Interviewer: The target is a DUF4326 domain-containing protein: MTLVVNKDKGDKFDVYIGRGTIWGNPYQIGVDGDRDEVIRKFKYDFDKGFLKPFDNIEKNALSLKGKIIACHCKPYACHGDVIADYINSLDDGE

The starting nanobody, numbered sequentially like the target, is: QVQLQESGGGLVQAGGSLRLSCAASGRTGAILTVGWFRQAPGKEREFVAAIKLSSGKTYDADSVKGRFAISRDNAKNTVYLQMNSLKPEDTAVYYCAASHRFRLLRSVDEANYWGQGTQVTVSS

Predicted structure:
Amino acid sequence: MTLVVNKDKGDKFDVYIGRGTIWGNPYQIGVDGDRDEVIRKFKYDFDKGFLKPFDNIEKNALSLKGKIIACHCKPYACHGDVIADYINSLDDGE
Amino acid sequence: QVQLQESGGGLVQAGGSLRLSCAASGRTGAILTVGWFRQAPGKEREFVAAIKLSSGKTYDADSVKGRFAISRDNAKNTVYLQMNSLKPEDTAVYYCAASHRFRLLRSVDEANYWGQGTQVTVSS
């Protein structure tokens, strides 16, 4: 199961998913909306396949499966929640 | 940025055959599974068949089992639906759909991308 942790809290993690990575949220709090708005915008782009990982979603999704992924936001909501929900849904049958 | 284009529909006599094509273009790396759905007048869109592009694993709805076969040609970014032994109740608009989930695309709610549809009419 893929879990989201905060990089700044010293917890072990496998993959950083913040800004500067293909998994980063392109929307900034304060510029593109508040926290909820930027996450909603990220989710929209994710669901439409507009983000960089969708150039090869099979490879990129498998690279996160079962990993601990890290952001700077937890325990607050973050774009990592959208990613983890998607990755964890890959096991829903088949 | 994913476009799906269906083709191959038309009018056919009962017992006849048609082959539908679904050509994918744009950001095709976003697509893991493809499915065919159909919608008859006054009815909800229903699942017909699905294929996982990486493995070729397929699943067919019970109503078309043994008569329809879904297949893929990854080099052409195209998925096919071979429809044999057609019946008047197969008359519908057939839609290609695609998903970026690993599991086979078997429900309307799981589709991320849709084509515009192609009409299949089976006369008695």
């Amino acid at each position: 199961m893929t879990l989201v942790v905060n990089k700044d809290k010293g917890d072990k993690f496998d993959v950083y998913i913040g800004r500067g990575t293909i998994w980063g949220n392109p929307y900034q709090i304060g510029v593109d909306g508040d926290r909820d708005e930027v996450i909603r915008k990220f989710k929209y782009d994710f669901d439409k396949g507009f983000l960089k990982p969708f150039d090869n979603i099979e490879k990129n999704a498998l690279s996160l499966k079962g990993k601990i992924i890290a952001c700077h936001c937890k325990p607050y909501a973050c774009h990592g929640d959208v990613i983890a929900d998607y990755i964890n849904s890959l096991d829903d049958g088949e | 940025q994913v476009q799906l284009q269906e083709s191959g529909g038309g009018l056919v006599q009962a017992g006849g055959s048609l082959r539908l094509s679904c050509a994918a273009s744009g950001r095709t790396g976003a697509i893991l599974t493809v499915g065919w759905f159909r919608q008859a007048p006054g009815k909800e869109r229903e699942f017909v068949a699905a294929i996982k592009l990486s493995s070729g694993k397929t699943y067919d709805a019970d109503s078309v089992k043994g008569r329809f076969a879904i297949s893929r040609d990854n080099a052409k970014n195209t998925v096919y639906l071979q429809m044999n032994s057609l019946k008047p109740e197969d008359t519908a608009v057939y839609y290609c759909a695609a998903s970026h989930r690993f599991r086979l695309l078997r429900s309307v709610d799981e589709a991320n991308y849709w084509g515009q549809g192609t009409q299949v009419t089976v006369s008695s």

Designer: All structures and binding outcomes here are computed predictions, not measurements.

Interviewer: How does the binder fare with G29→A in CDR1 and S54→E in CDR2?

Designer: G29 makes a backbone-to-backbone hydrogen bond with target I57, while S54 grazes target E58. The variant ranks far worse than the start, with no reliable pose. A methyl may crowd the backbone pairing, or glutamate may repel E58.

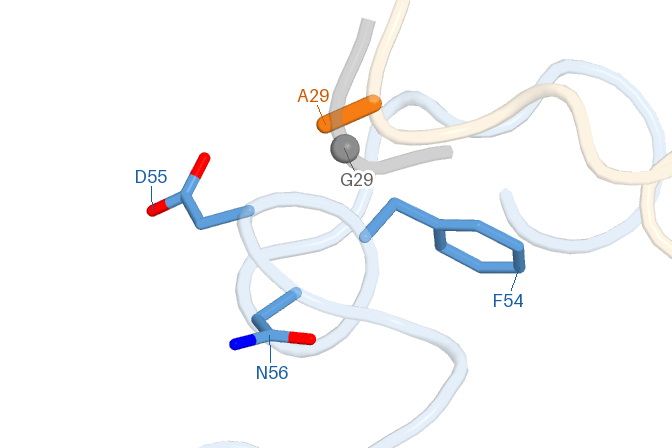
G29→A near target F54, D55 and N56, with old side chains gray, new ones orange and target residues blue. Dashes in these pictures mark polar contacts in a single prediction; the description keeps to bonds found in a majority of the models.

Interviewer: What about L32→P, with R103→K and N112→D in CDR3?

Designer: L32 rests against target I57 and E58, R103 against target D92 and E94, and N112 hydrogen-bonds to the target's D47 backbone. Predicted affinity is lower than at the start. Lysine forms a salt bridge with D92, but proline keeps only I57 and aspartate has no stable partner. The losses may outweigh the gains.

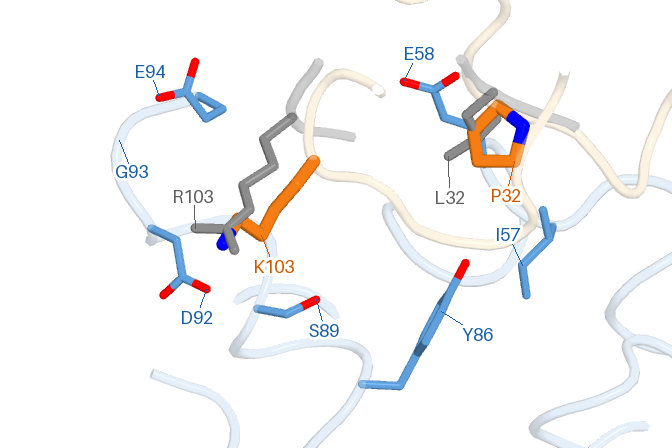
L32→P and R103→K near target I57, E58, D92 and E94.

Interviewer: And R27→Y with L104→Y?

Designer: R27 hydrogen-bonds to the target backbone at G49, F50 and L51, lies against F54 and forms a salt bridge with D55. L104 contacts target E94, including through a backbone hydrogen bond. This variant is predicted to bind far worse and cannot be placed confidently. Tyrosine lacks arginine's charge and multiple donors, a plausible cause, though neither substitution is isolated.

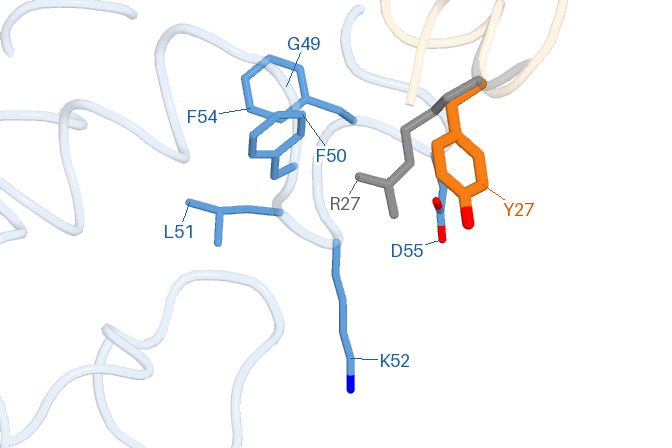
R27→Y near target G49, F50, L51, F54 and D55.

Interviewer: What do S54→G, F102→V and L104→Y do?

Designer: S54 grazes target E58, F102 sits against target E58, A61, L62 and L90, and L104 holds target E94. The variant ranks better and becomes the current lead. G54 still grazes E58, V102 only brushes L90, and Y104 has no lasting contact. Elsewhere, binder L32 reaches target L90 and binder H100 bonds to the target's D47 backbone, while binder N112 and Y113 lose hydrogen bonds. These contacts do not clearly explain the gain. Still, L104→Y is tolerated here, which points to R27→Y in the previous drop.

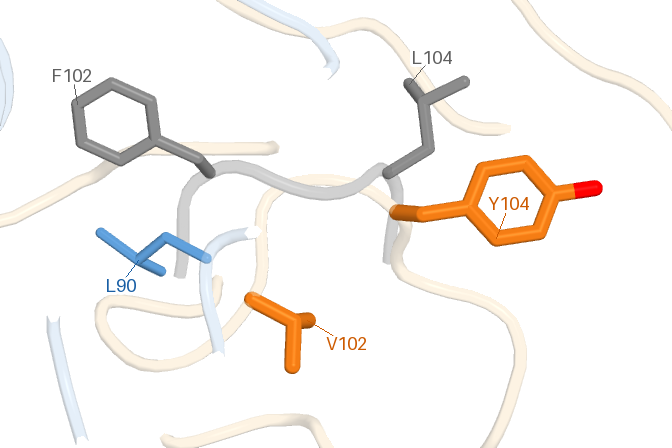
F102→V and L104→Y with target L90, the old binder overlaid on the new pose.

Interviewer: On that lead, what about R103→K and N112→V?

Designer: R103 now has a salt bridge to target E58, a hydrogen bond to the L90 backbone and contact with E94. N112 skims target D47. The pair is inferior by the score. Lysine pairs with target D91 instead, and valine finds no steady partner, so keeping the positive charge may not be enough to replace arginine.

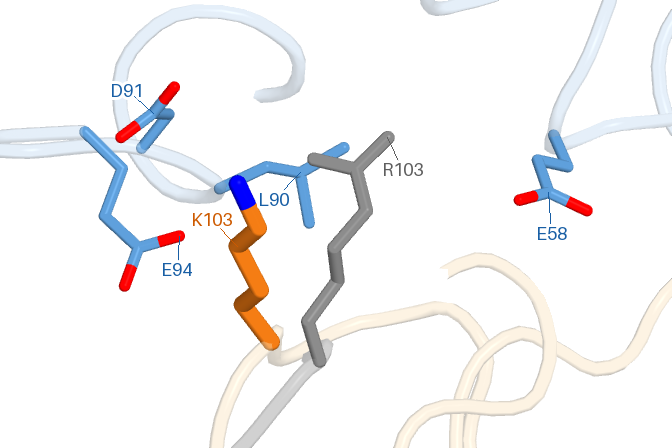
R103→K near target E58, L90, D91 and E94.

Interviewer: How about R27→W with L32→I?

Designer: R27 holds the target's G49 to L51 backbone and D55, and L32 meets target I57, E58 and L90. Predicted affinity is far lower, with no dependable pose. Tryptophan probably cannot reproduce arginine's polar network, though isoleucine's branching could also matter.

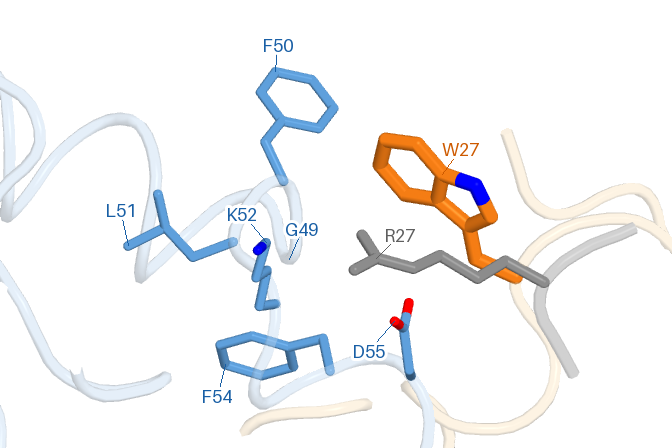
R27→W near target G49, F50, L51 and D55.

Interviewer: And R27→H, H100→T and V102→W?

Designer: R27 has that same network. H100 hydrogen-bonds with target D47 and Y86 and lies against K48, G49 and F54, while V102 brushes target L90. The variant ranks far worse, and its placement is uncertain. Losing arginine is again a suspect, but threonine's short reach or tryptophan's bulk may contribute.

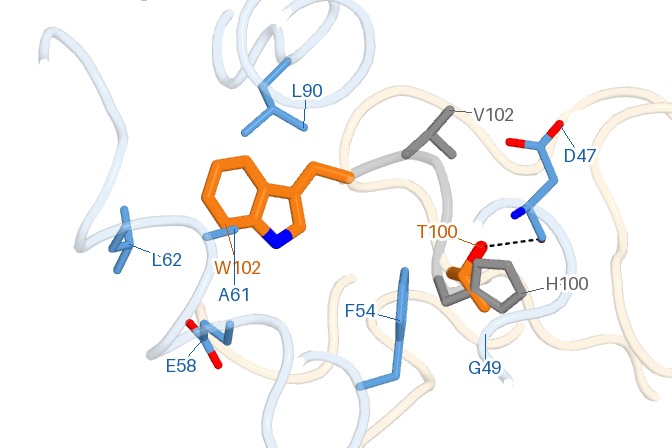
H100→T and V102→W near target D47, F54, E58 and L90.

Interviewer: What happens with H100→F and R103→Y?

Designer: H100 occupies the target patch around K48, G49 and F54, and R103 pairs with target E58. Predicted affinity is higher, so both substitutions join the current lead. F100 gives up the hydrogen bond to target D47 but packs against that residue and the whole patch, keeping its backbone bond to target Y86. Y103 hydrogen-bonds to E58 and rests on target D91 and D92. Binder K52 also gains a bond to the D92 backbone, and binder K57 reaches target E94. The new rings plausibly fit these surfaces better, though the credit cannot be divided.

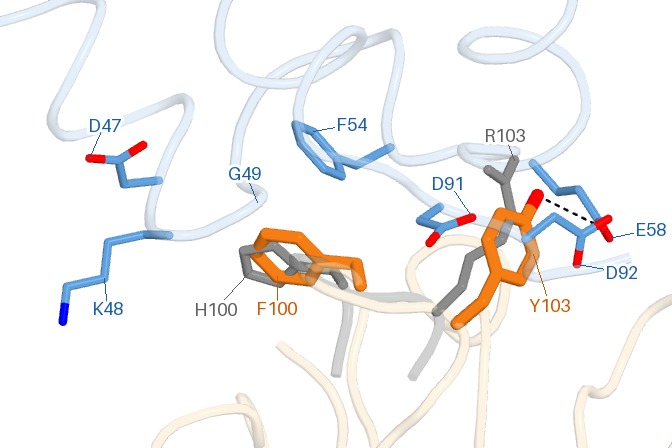
H100→F and R103→Y near target D47, K48, F54, E58, D91 and D92.

Interviewer: What about G29→N and L32→K?

Designer: G29 pairs with the target's I57 backbone, and L32 lies against target I57, E58 and L90. This is predicted to bind far worse than the current lead, with no trustworthy pose. Asparagine may crowd the backbone, and lysine brings charge to a partly hydrophobic patch.

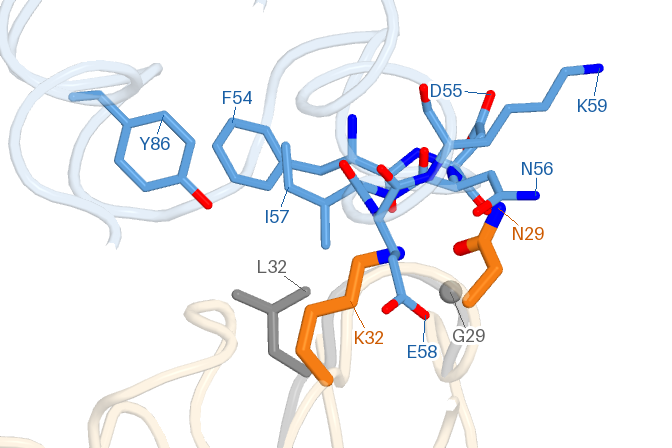
G29→N and L32→K overlaid on the earlier pose, near target N56, I57 and E58.

Interviewer: And G29→D with G54→W?

Designer: G29 has that bond to target I57, while G54 hardly reaches target E58. The variant ranks far worse, without a settled pose. Either glycine may be providing room or a backbone shape that larger residues disfavor.

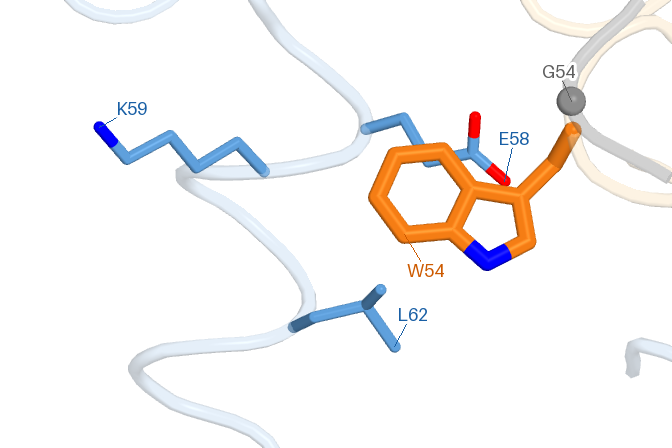
G54→W overlaid on the earlier pose, near target E58, K59 and L62.

Interviewer: How do G29→A, S55→N and F100→H fare?

Designer: G29 bonds to target I57, S55 hydrogen-bonds to target E94, and F100 covers the target's D47 to G49 and F54. By the score, the variant is far inferior. A29 keeps the backbone bond and H100 regains its bond to D47, but N55 only skims E94. Binder K52 and Y103 lose hydrogen bonds to target D92 and E58. The cost may be spread across these polar contacts.

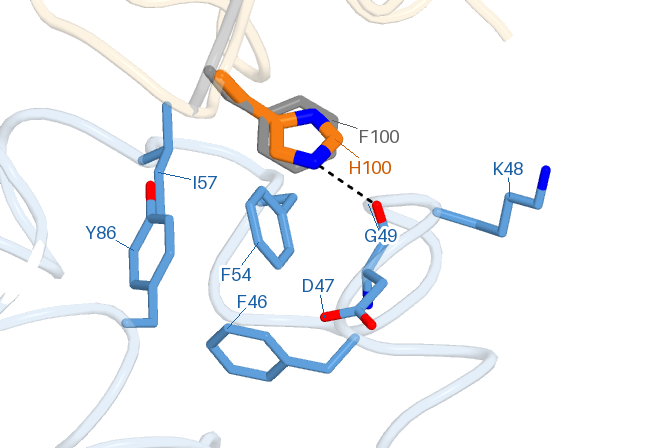
F100→H near target D47, K48, G49, F54 and Y86.

Interviewer: What about R27→I and Y103→F?

Designer: R27 grips the target's G49 to L51 loop and D55, and Y103 hydrogen-bonds to target E58. Predicted affinity is much lower. I27 merely brushes target F54 and D55, while F103 lies against target E58, L62 and D91 without a hydrogen bond. Nonpolar contact apparently does not repay the lost polar bonds.

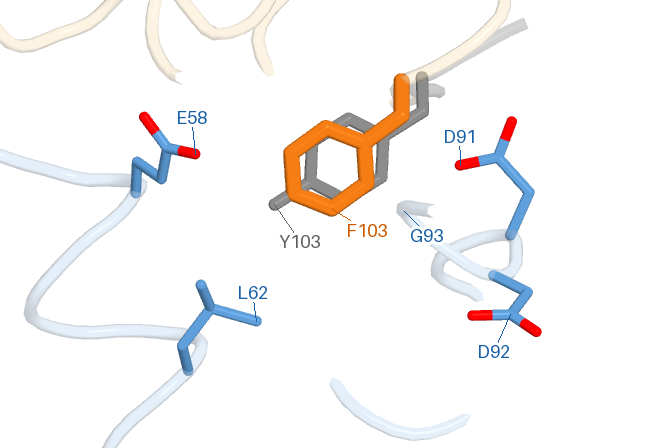
Y103→F near target E58, L62, D91 and D92.

Interviewer: And R27→I with G54→S and R101→Y?

Designer: Unlike the well-connected R27, G54 only grazes target E58, and R101 lightly touches target D47, Y86, S89 and L90. The variant ranks far worse and has no convincing pose. Losing R27 is the likeliest cause, since the others contact so little.

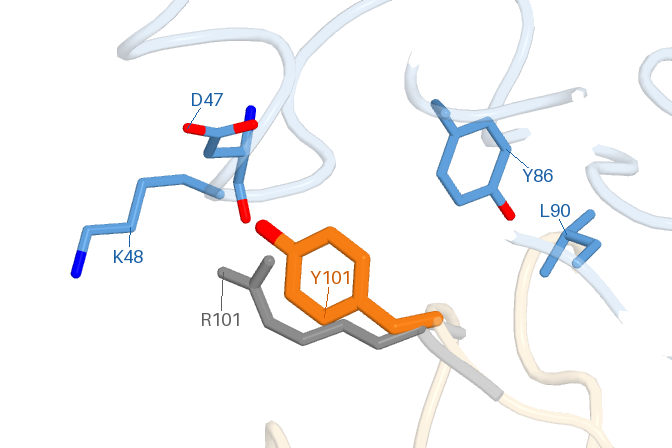
R101→Y overlaid on the earlier pose, near target D47, K48, Y86 and L90.

Interviewer: What do G29→S, F100→L and Y103→R do?

Designer: G29 pairs with target I57, F100 covers the patch by target F54, and Y103 meets target E58, D91 and D92. The result is predicted to bind far worse, with its pose unresolved. Arginine served at 103 in earlier leads, so suspicion leans toward losing the glycine or the phenyl ring.

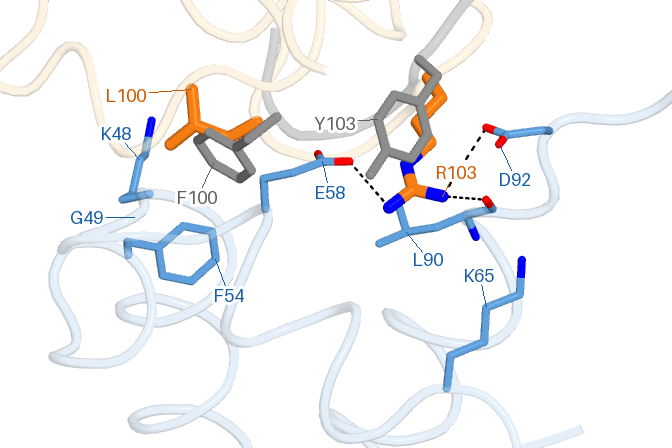
F100→L and Y103→R near target K48, F54, E58 and D92.

Interviewer: How about A30→W, K52→H and Y103→N?

Designer: A30 sits against target F54 and pairs with its backbone. Binder K52 forms salt bridges with target D92 and E94, and Y103 bonds to target E58. The variant is far inferior by the score, and no reliable pose emerges. Tryptophan may not fit, and a mostly neutral histidine would poorly replace lysine beside those acids.

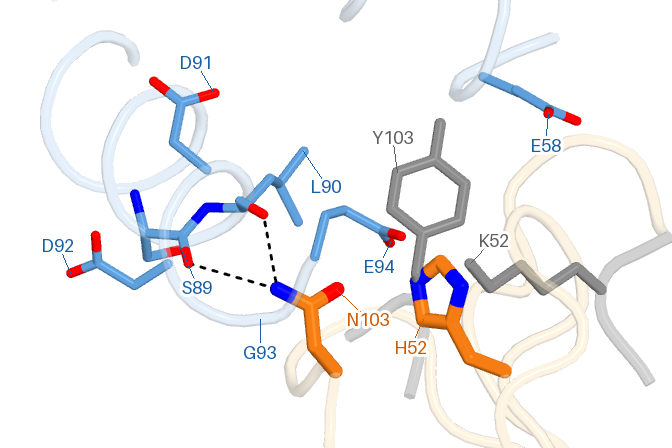
K52→H and Y103→N near target E58, D91, D92 and E94.

Interviewer: And A30→S, Y103→H and N112→S?

Designer: A30 pairs with target F54, Y103 bonds to target E58, and N112 skims target D47. This ranks far worse. S30 keeps alanine's contacts, and S112 has no stable partner. H103 touches target L90 and D92 and makes a backbone hydrogen bond to D91, but misses E58. Binder K52 loses its hydrogen bond to target D92 and its salt bridge to E94. A looser hold on these acids may explain the drop.

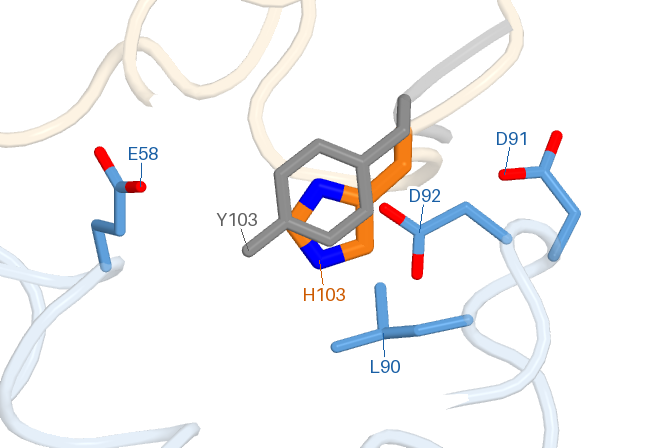
Y103→H near target E58, L90, D91 and D92.

Interviewer: Which design is best overall?

Designer: The current lead, carrying S54→G, H100→F, F102→V, R103→Y and L104→Y. It ranks far better than the start, with a moderately confident predicted interface. Its sequence is: QVQLQESGGGLVQAGGSLRLSCAASGRTGAILTVGWFRQAPGKEREFVAAIKLGSGKTYDADSVKGRFAISRDNAKNTVYLQMNSLKPEDTAVYYCAASFRVYYLRSVDEANYWGQGTQVTVSS

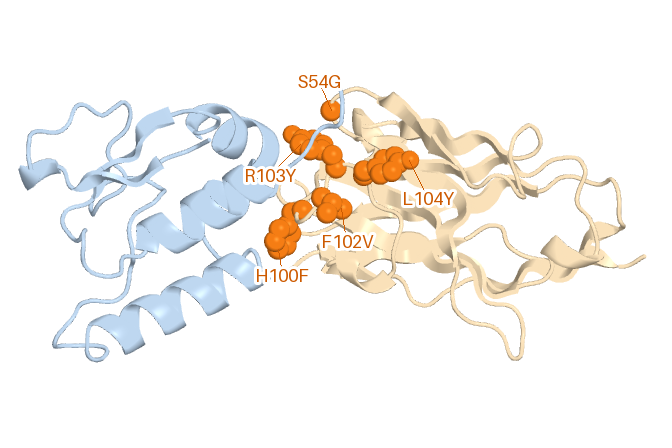
The final complex, with the target pale blue, the binder pale orange and side chains that differ from the start as orange spheres.

Interviewer: What does this target want from a binder?

Designer: In CDR1, the predictions favor arginine at 27, donating hydrogen bonds to the target's G49 to L51 backbone and pairing with D55. They favor small residues, G29 and A30, where the backbones meet at target I57 and F54, and leucine at 32 against target I57, E58 and L90.

In CDR3, they favor phenylalanine at 100 on the target's D47 to G49 and F54, together with tyrosine at 103, whose hydroxyl can reach target E58. In CDR2, positive K52 and K57 and polar S55 suit the target's acidic tail at D92 and E94. Binder positions 102 and 104 appear to need little direct contact.

The predictions argue against replacing R27, enlarging G29 or giving up polar bonds to target E58 and the acidic tail. Every variant combines substitutions, so these preferences are inferences, best supported at binder positions 27 and 29, where every replacement comes with a large predicted loss.